Design review of a minibinder against a Streptomyces 23S rRNA methyltransferase

The site on 23S rRNA (uridine(2479)-2'-O)-methyltransferase from Streptomyces viridochromogenes posed a problem of mixed chemistry. Aspartates and a glutamate were spread over its loops and helices, close to an arginine and several nonpolar side chains. Covering such a surface means displacing water from charged and polar groups, a cost that the new contacts have to repay.

The target sequence was: MARSRGERTPAARRITSRNARFQQWQALLGNRNKRTRAGEFLVMGVRPISLAVEHGWPVRTLLYDGQRELSKWARELLRTVRTEQIAMAPDLLMELGEKNEAPPEVVAVVEMPADDLDRIPVREDFLGVLFDRPTSPGNIGSIIRSADALGAHGLIVAGHAADVYDPKSVRSSTGSLFSLPAVRVPSPGEVMDWVEARRAAGTPIVLVGTDEHGDCDVFDFDFTQPTLLLIGNETAGLSNAWRTLCDYTVSIPMAGSASSLNAANAATAILYEAVRQRISGRTATTP

The starting design, an 86-residue minibinder, was: GPPDPNSPRGRRFRRHMRKWIRRSERQTRETVRRLAAAGNPMAPIFQAQLEQIQREHAGGDEAAYMRKVLALKRVAIRTLMEWEAQ

All structures and outcomes here were computed predictions, and none was measured in a laboratory.

The starting binder met the target with its first and third helices. On helix 1, R12 and R23 formed salt bridges with target D220 and D215, respectively, while H16 and W20 lay against the region around target C216. On helix 3, L70, K73 and R74 gathered around target C246 and D247, R78 reached target D193 and E196, and I77 and M81 shared target L245. Each mutant was made from the best design so far and compared with it.

I77Y, on binder helix 3, made the modelled interaction much weaker. The isoleucine had rested against target T244 and L245, and with tyrosine the binder could not be placed with confidence. A long aromatic side chain ending in a hydroxyl probably fitted this helical surface less well than a compact aliphatic one.

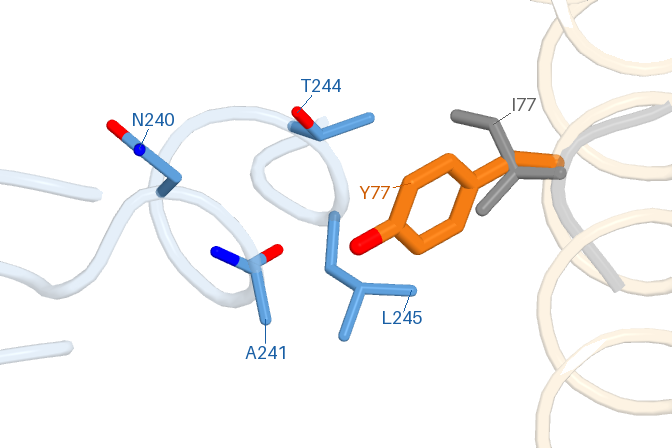
I77Y is overlaid on the earlier design's pose, with the old side chain in gray, the new one in orange, and target N240, A241, T244 and L245 in blue. Each close-up shows one of several predicted models, with close polar atoms joined by dashes; a bond that most other predictions lack is treated as absent in the text.

K19I+M81V was strongly disfavored by the calculation. On helix 1, K19 had only grazed target D215, while M81 on helix 3 had covered target P188 and L245. The mutant gave no reliable bound structure. It removed a positive charge near an aspartate and shortened a hydrophobic side chain, and either change could have been responsible.

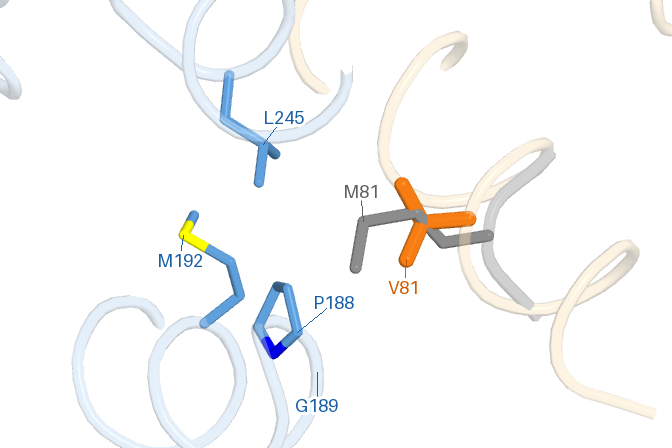
M81V is shown on the earlier design's pose beside target P188, G189, M192 and L245.

M81K was expected to hurt greatly. The methionine's contacts with target P188 and L245 gave way to an uncertain placement of the whole binder. Lysine is also long and flexible, so the likely problem was its charged tip, which is costly to bury against proline and leucine.

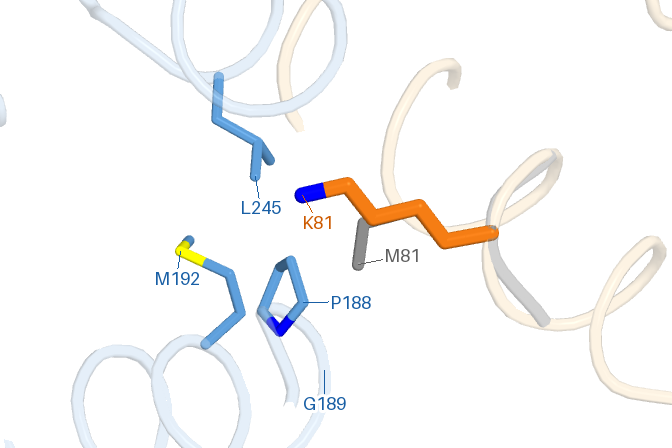
M81K is superimposed on the earlier pose, facing target P188, G189, M192 and L245.

With R23W+R67L, the modelled interaction became far weaker. R23 on helix 1 had paired with target D215, whereas R67 on helix 3 had no lasting partner, and no dependable pose emerged for the mutant. Trading a salt bridge for a bulky neutral ring was the more obvious suspect, although the substitutions were not tested separately.

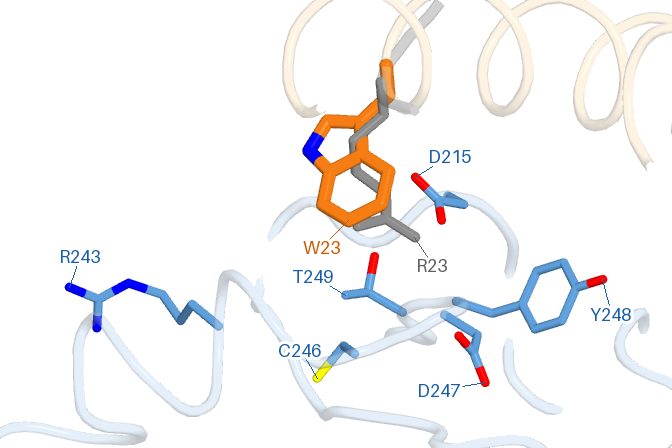
R23W is laid onto the earlier pose near target D215, R243, C246, D247, Y248 and T249.

R9K+L70M left the modelled interaction essentially unchanged. Position 9 on helix 1 made no consistent target contact as either arginine or lysine. On helix 3, methionine kept the leucine's contact with target D247 and also reached target Y248, while binder E82 came close to the like-charged target D193. The extra packing brought no net advantage, and the starting design was kept.

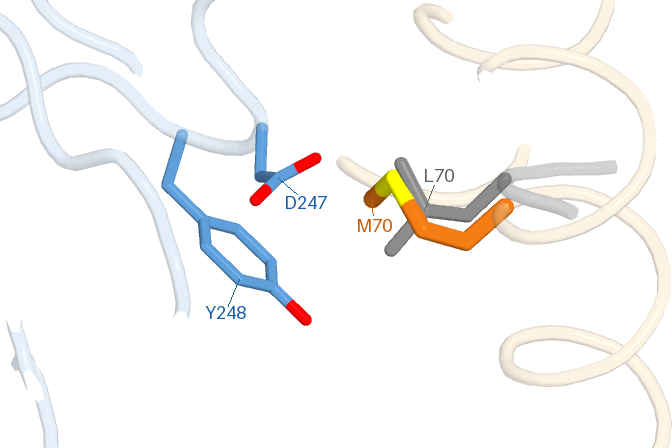
L70M is shown with target D247 and Y248.

F13A, on helix 1, was favored by the calculation and was carried forward in the new best design so far. Neither phenylalanine nor alanine held a steady contact with the target, so contacts at this position did not explain the gain. Farther along the helix, however, binder K19 now lay against target D215 and hydrogen-bonded to the backbone of target G214. The substitution may have let the helix settle a little differently.

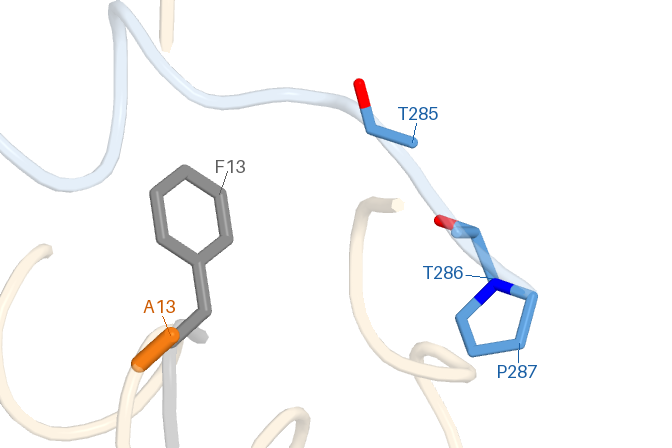
F13A is shown with target T285, T286 and P287.

M81D, made on the F13A design, weakened the modelled interaction sharply. Methionine had supplied nonpolar contact with target P188 and L245, and the aspartate mutant had no trustworthy pose. Charges of both signs had now fared badly here, which suggested that the patch called for a hydrophobic partner.

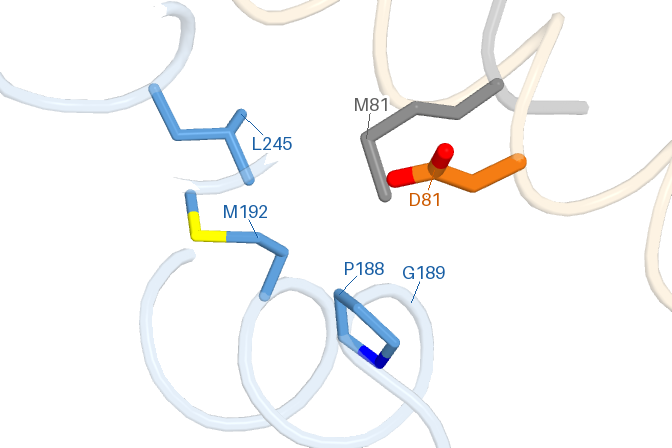
M81D appears alongside target P188, G189, M192 and L245.

I77Y, this time in the presence of A13, was again heavily disfavored by the calculation. Here the complex could be interpreted. Tyrosine touched target T244 and L245 as isoleucine had, but the neighboring binder R78 lost its packing against target M192 and E196 and its salt bridge to E196. The larger ring seemed to keep its own contacts at its neighbor's expense.

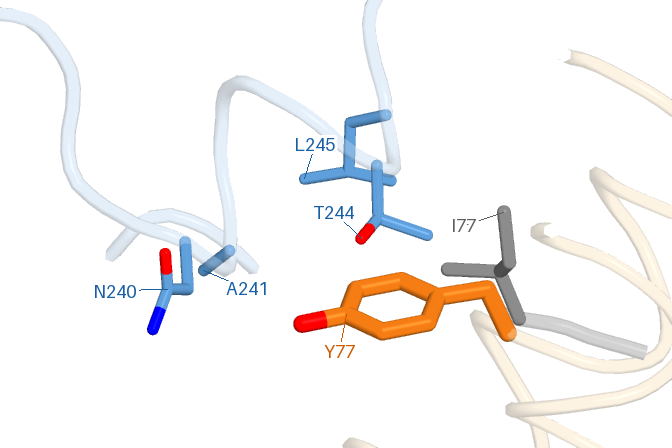
I77Y is drawn with target N240, A241, T244 and L245.

K19T, on helix 1, was expected to hurt substantially. Lysine had reached the backbone of target G214 and lain along D215, whereas threonine made no persistent contact. It was probably too short to span the gap, and it also gave up a positive charge beside an acidic loop.

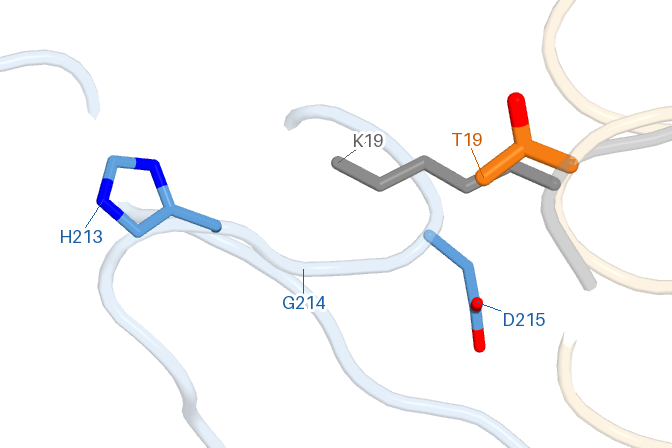
K19T is shown by target H213, G214 and D215.

The calculation strongly disfavored K73S, on helix 3. In the best design so far, this lysine donated hydrogen bonds to the backbone of target T244 and C246, and with serine the binding arrangement became uncertain. Serine can donate a hydrogen bond too, but it presumably could not reach the carbonyl oxygens available to lysine's long, charged side chain.

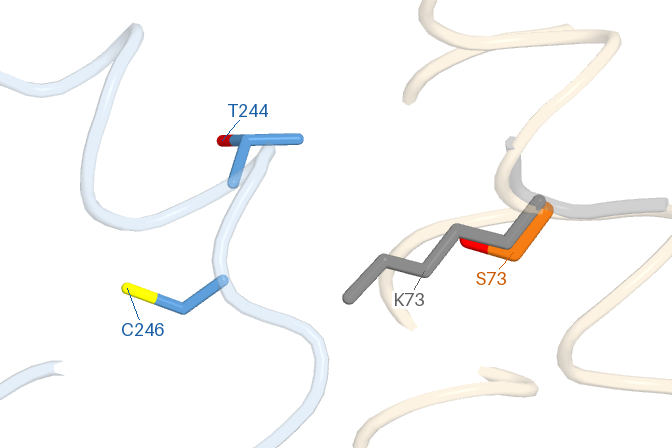
K73S is overlaid on the earlier pose next to target T244 and C246.

R74P+R78K, both on helix 3, produced a much weaker modelled interaction. R74 had formed a salt bridge with target D247 and lain against R199, while R78 had bridged to target D193 and E196 and leaned on M192. No convincing pose remained. Proline tends to disrupt a helix, and lysine lacks arginine's broad hydrogen-bonding head, so both substitutions were plausible causes.

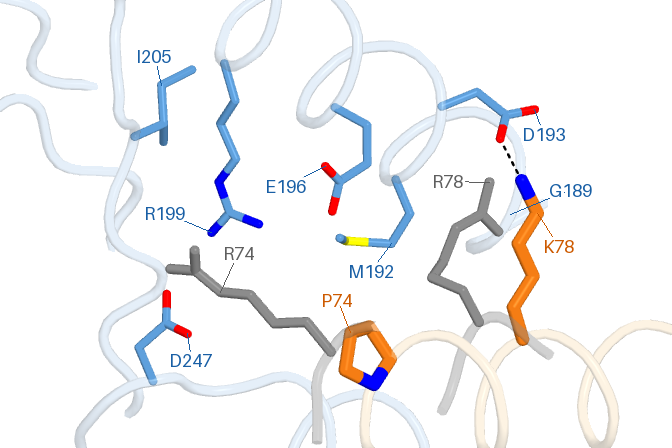
R74P+R78K is shown among target M192, D193, E196, R199 and D247.

I77V+R78L was disfavored by a wide margin in the calculation. The mutant could not be positioned reliably, leaving only the old contacts as a guide. Valine offered less surface to target T244 and L245, and leucine could not replace the arginine's salt bridges to target D193 and E196. Losing the charge was the larger chemical change, but its share of the effect was unknown.

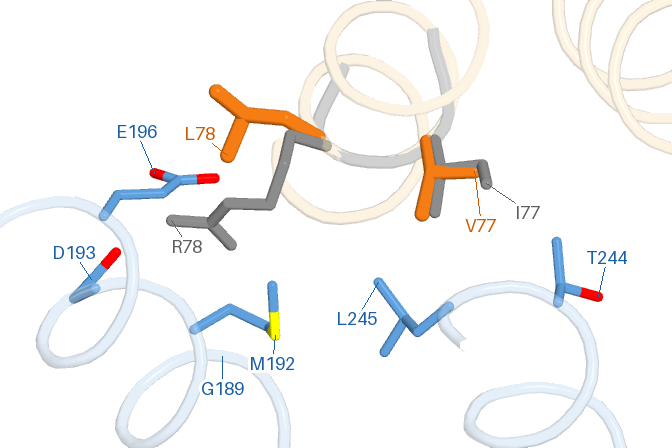
I77V+R78L is laid onto the earlier pose with target M192, D193, E196, T244 and L245.

R74D made the modelled interaction far weaker, with no well-defined complex. The arginine had sat close to target R199, a like charge, so an acid might have looked like a better match. Yet it had also paired with target D247, and target E196 was nearby. Reversing the charge probably exchanged a useful salt bridge for repulsion in a mostly acidic neighborhood.

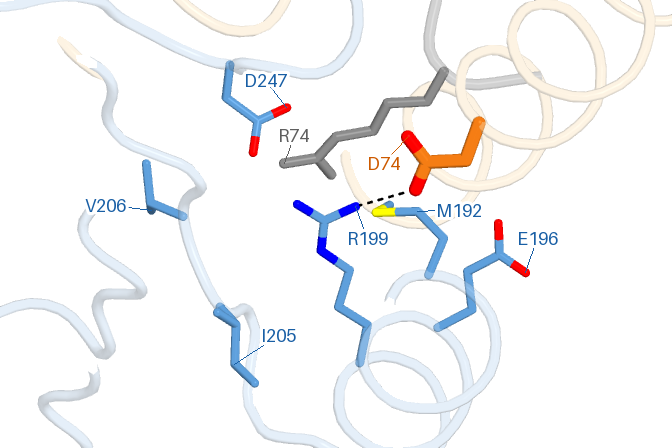
R74D is drawn with target M192, E196, R199, I205, V206 and D247.

K73H+R78K was expected to hurt severely, and the binder's placement was again unresolved. Histidine, shorter than lysine and mostly neutral, seemed a poor replacement against the backbone of target T244 and C246. Lysine at binder position 78 kept the charge facing target D193 and E196 but altered its geometry. Because R78K appeared only alongside other substitutions, its own cost stayed an open question.

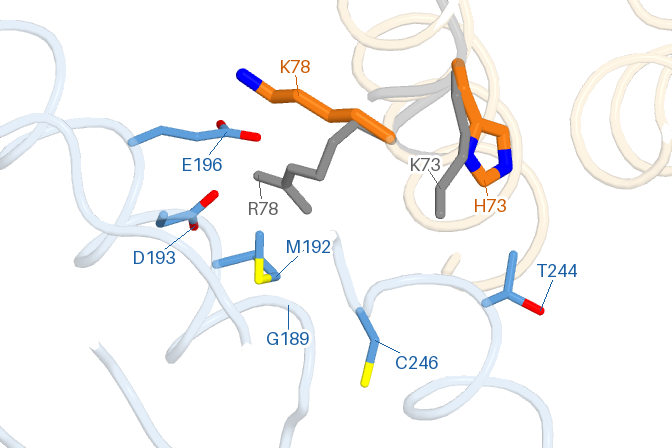
K73H+R78K is superimposed on the earlier pose near target M192, D193, E196, T244 and C246.

With A13L+W20N, both on helix 1, the modelled interaction got stronger, and this mutant became the best design so far. Tryptophan had lain against target D215 and Y248 and hydrogen-bonded to the backbone of D247. Asparagine kept that backbone bond and the contact with D215, and added a hydrogen bond to D215. It no longer touched target Y248, which binder L70 now reached, while L13 only brushed target D220 and T285. A small amide plausibly suited this polar spot better than a large ring, but the gain belonged to the pair, and both substitutions were carried forward.

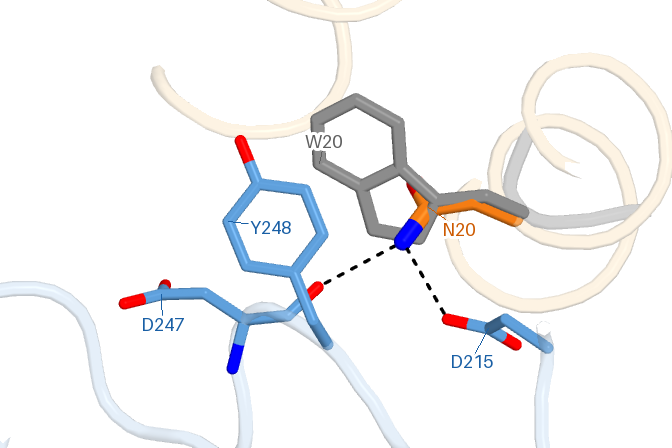
W20N is shown with target D215, D247 and Y248.

R23K+I77Y was strongly disfavored by the calculation. R23 had held a salt bridge to target D215 and hydrogen bonds to the backbone of C246 and D247. In the mutant the binder shifted, so that K23 paired with target D247 near the like-charged R199, and Y77 lay against target D215 and Y248, away from the isoleucine's place on T244 and L245. Binder N20 lost its hydrogen bonds, and L70 left target Y248. Tyrosine had already been harmful alone, so the result said little about lysine at position 23.

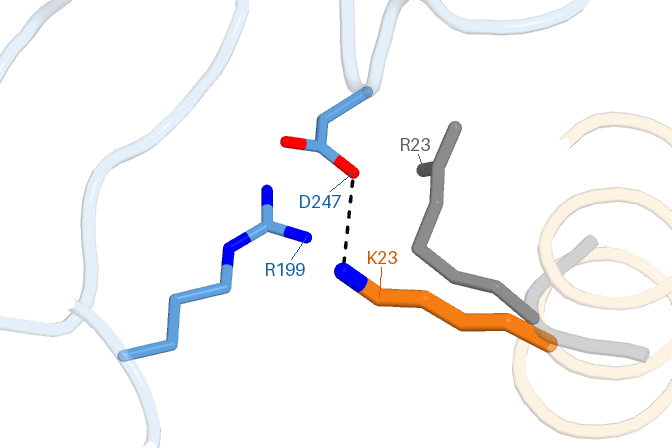
R23K is shown with target R199 and D247, with the old binder laid onto the new pose.

R23H+R74Y greatly weakened the modelled interaction and left no credible pose. Arginines on both contacting helices were replaced, R23 from its place beside target D215 and the C246 and D247 backbone, and R74 from its salt bridge with D247. Largely neutral rings probably could not stand in for those charged groups, though the loss could not be divided between them.

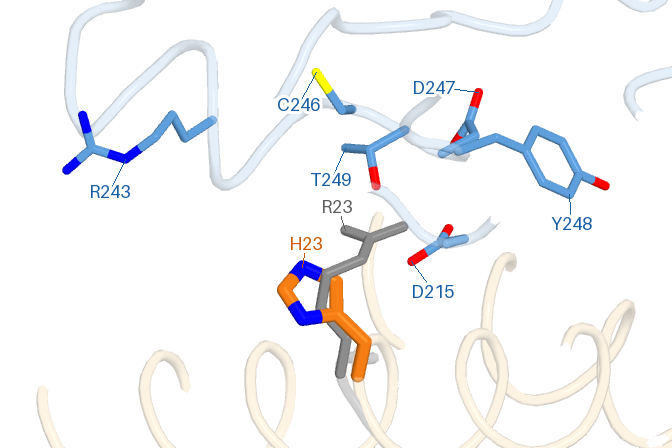
R23H is overlaid on the earlier pose beside target D215, R243, C246, D247, Y248 and T249.

The best design overall differed from the start by F13L+W20N, with position 13 having passed through alanine. Its modelled interaction was much stronger than that of the starting design, and its interface was predicted with confidence.

Its sequence was: GPPDPNSPRGRRLRRHMRKNIRRSERQTRETVRRLAAAGNPMAPIFQAQLEQIQREHAGGDEAAYMRKVLALKRVAIRTLMEWEAQ

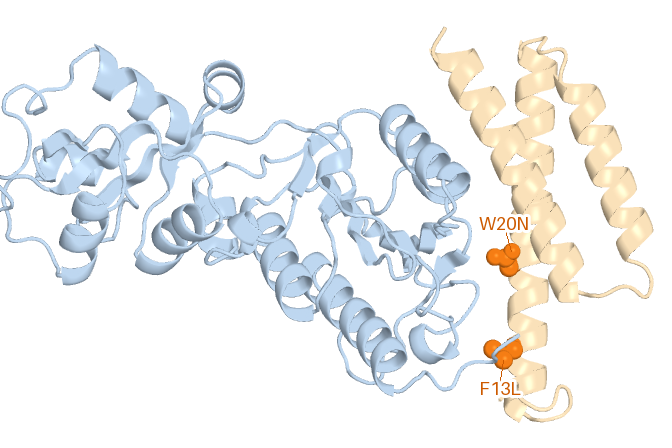
The whole final complex is shown with the target in pale blue, the binder in pale orange and the F13L+W20N side chains as orange spheres.

Taken together, the predictions favored long, positively charged side chains facing the target's acids and backbone carbonyls. Single substitutions supported binder K19 at target G214 and D215, K73 at the backbone of target T244 and C246, and R74 at target D247. Binder R23, at target D215, and R78, at target D193 and E196, also looked worth keeping, although they were changed only in pairs. Binder R12 and H16 contacted target D220 but were never varied. A small hydrogen-bonding asparagine at binder position 20 was favored together with leucine at the peripheral position 13.

For the nonpolar patch, the predictions favored a compact isoleucine at binder position 77 against target T244 and L245, and methionine at 81 against target P188 and L245. They argued against tyrosine at 77, either charge at 81, short side chains at 19 and 73, an acid at 74, and combinations that replaced the interface arginines with neutral residues.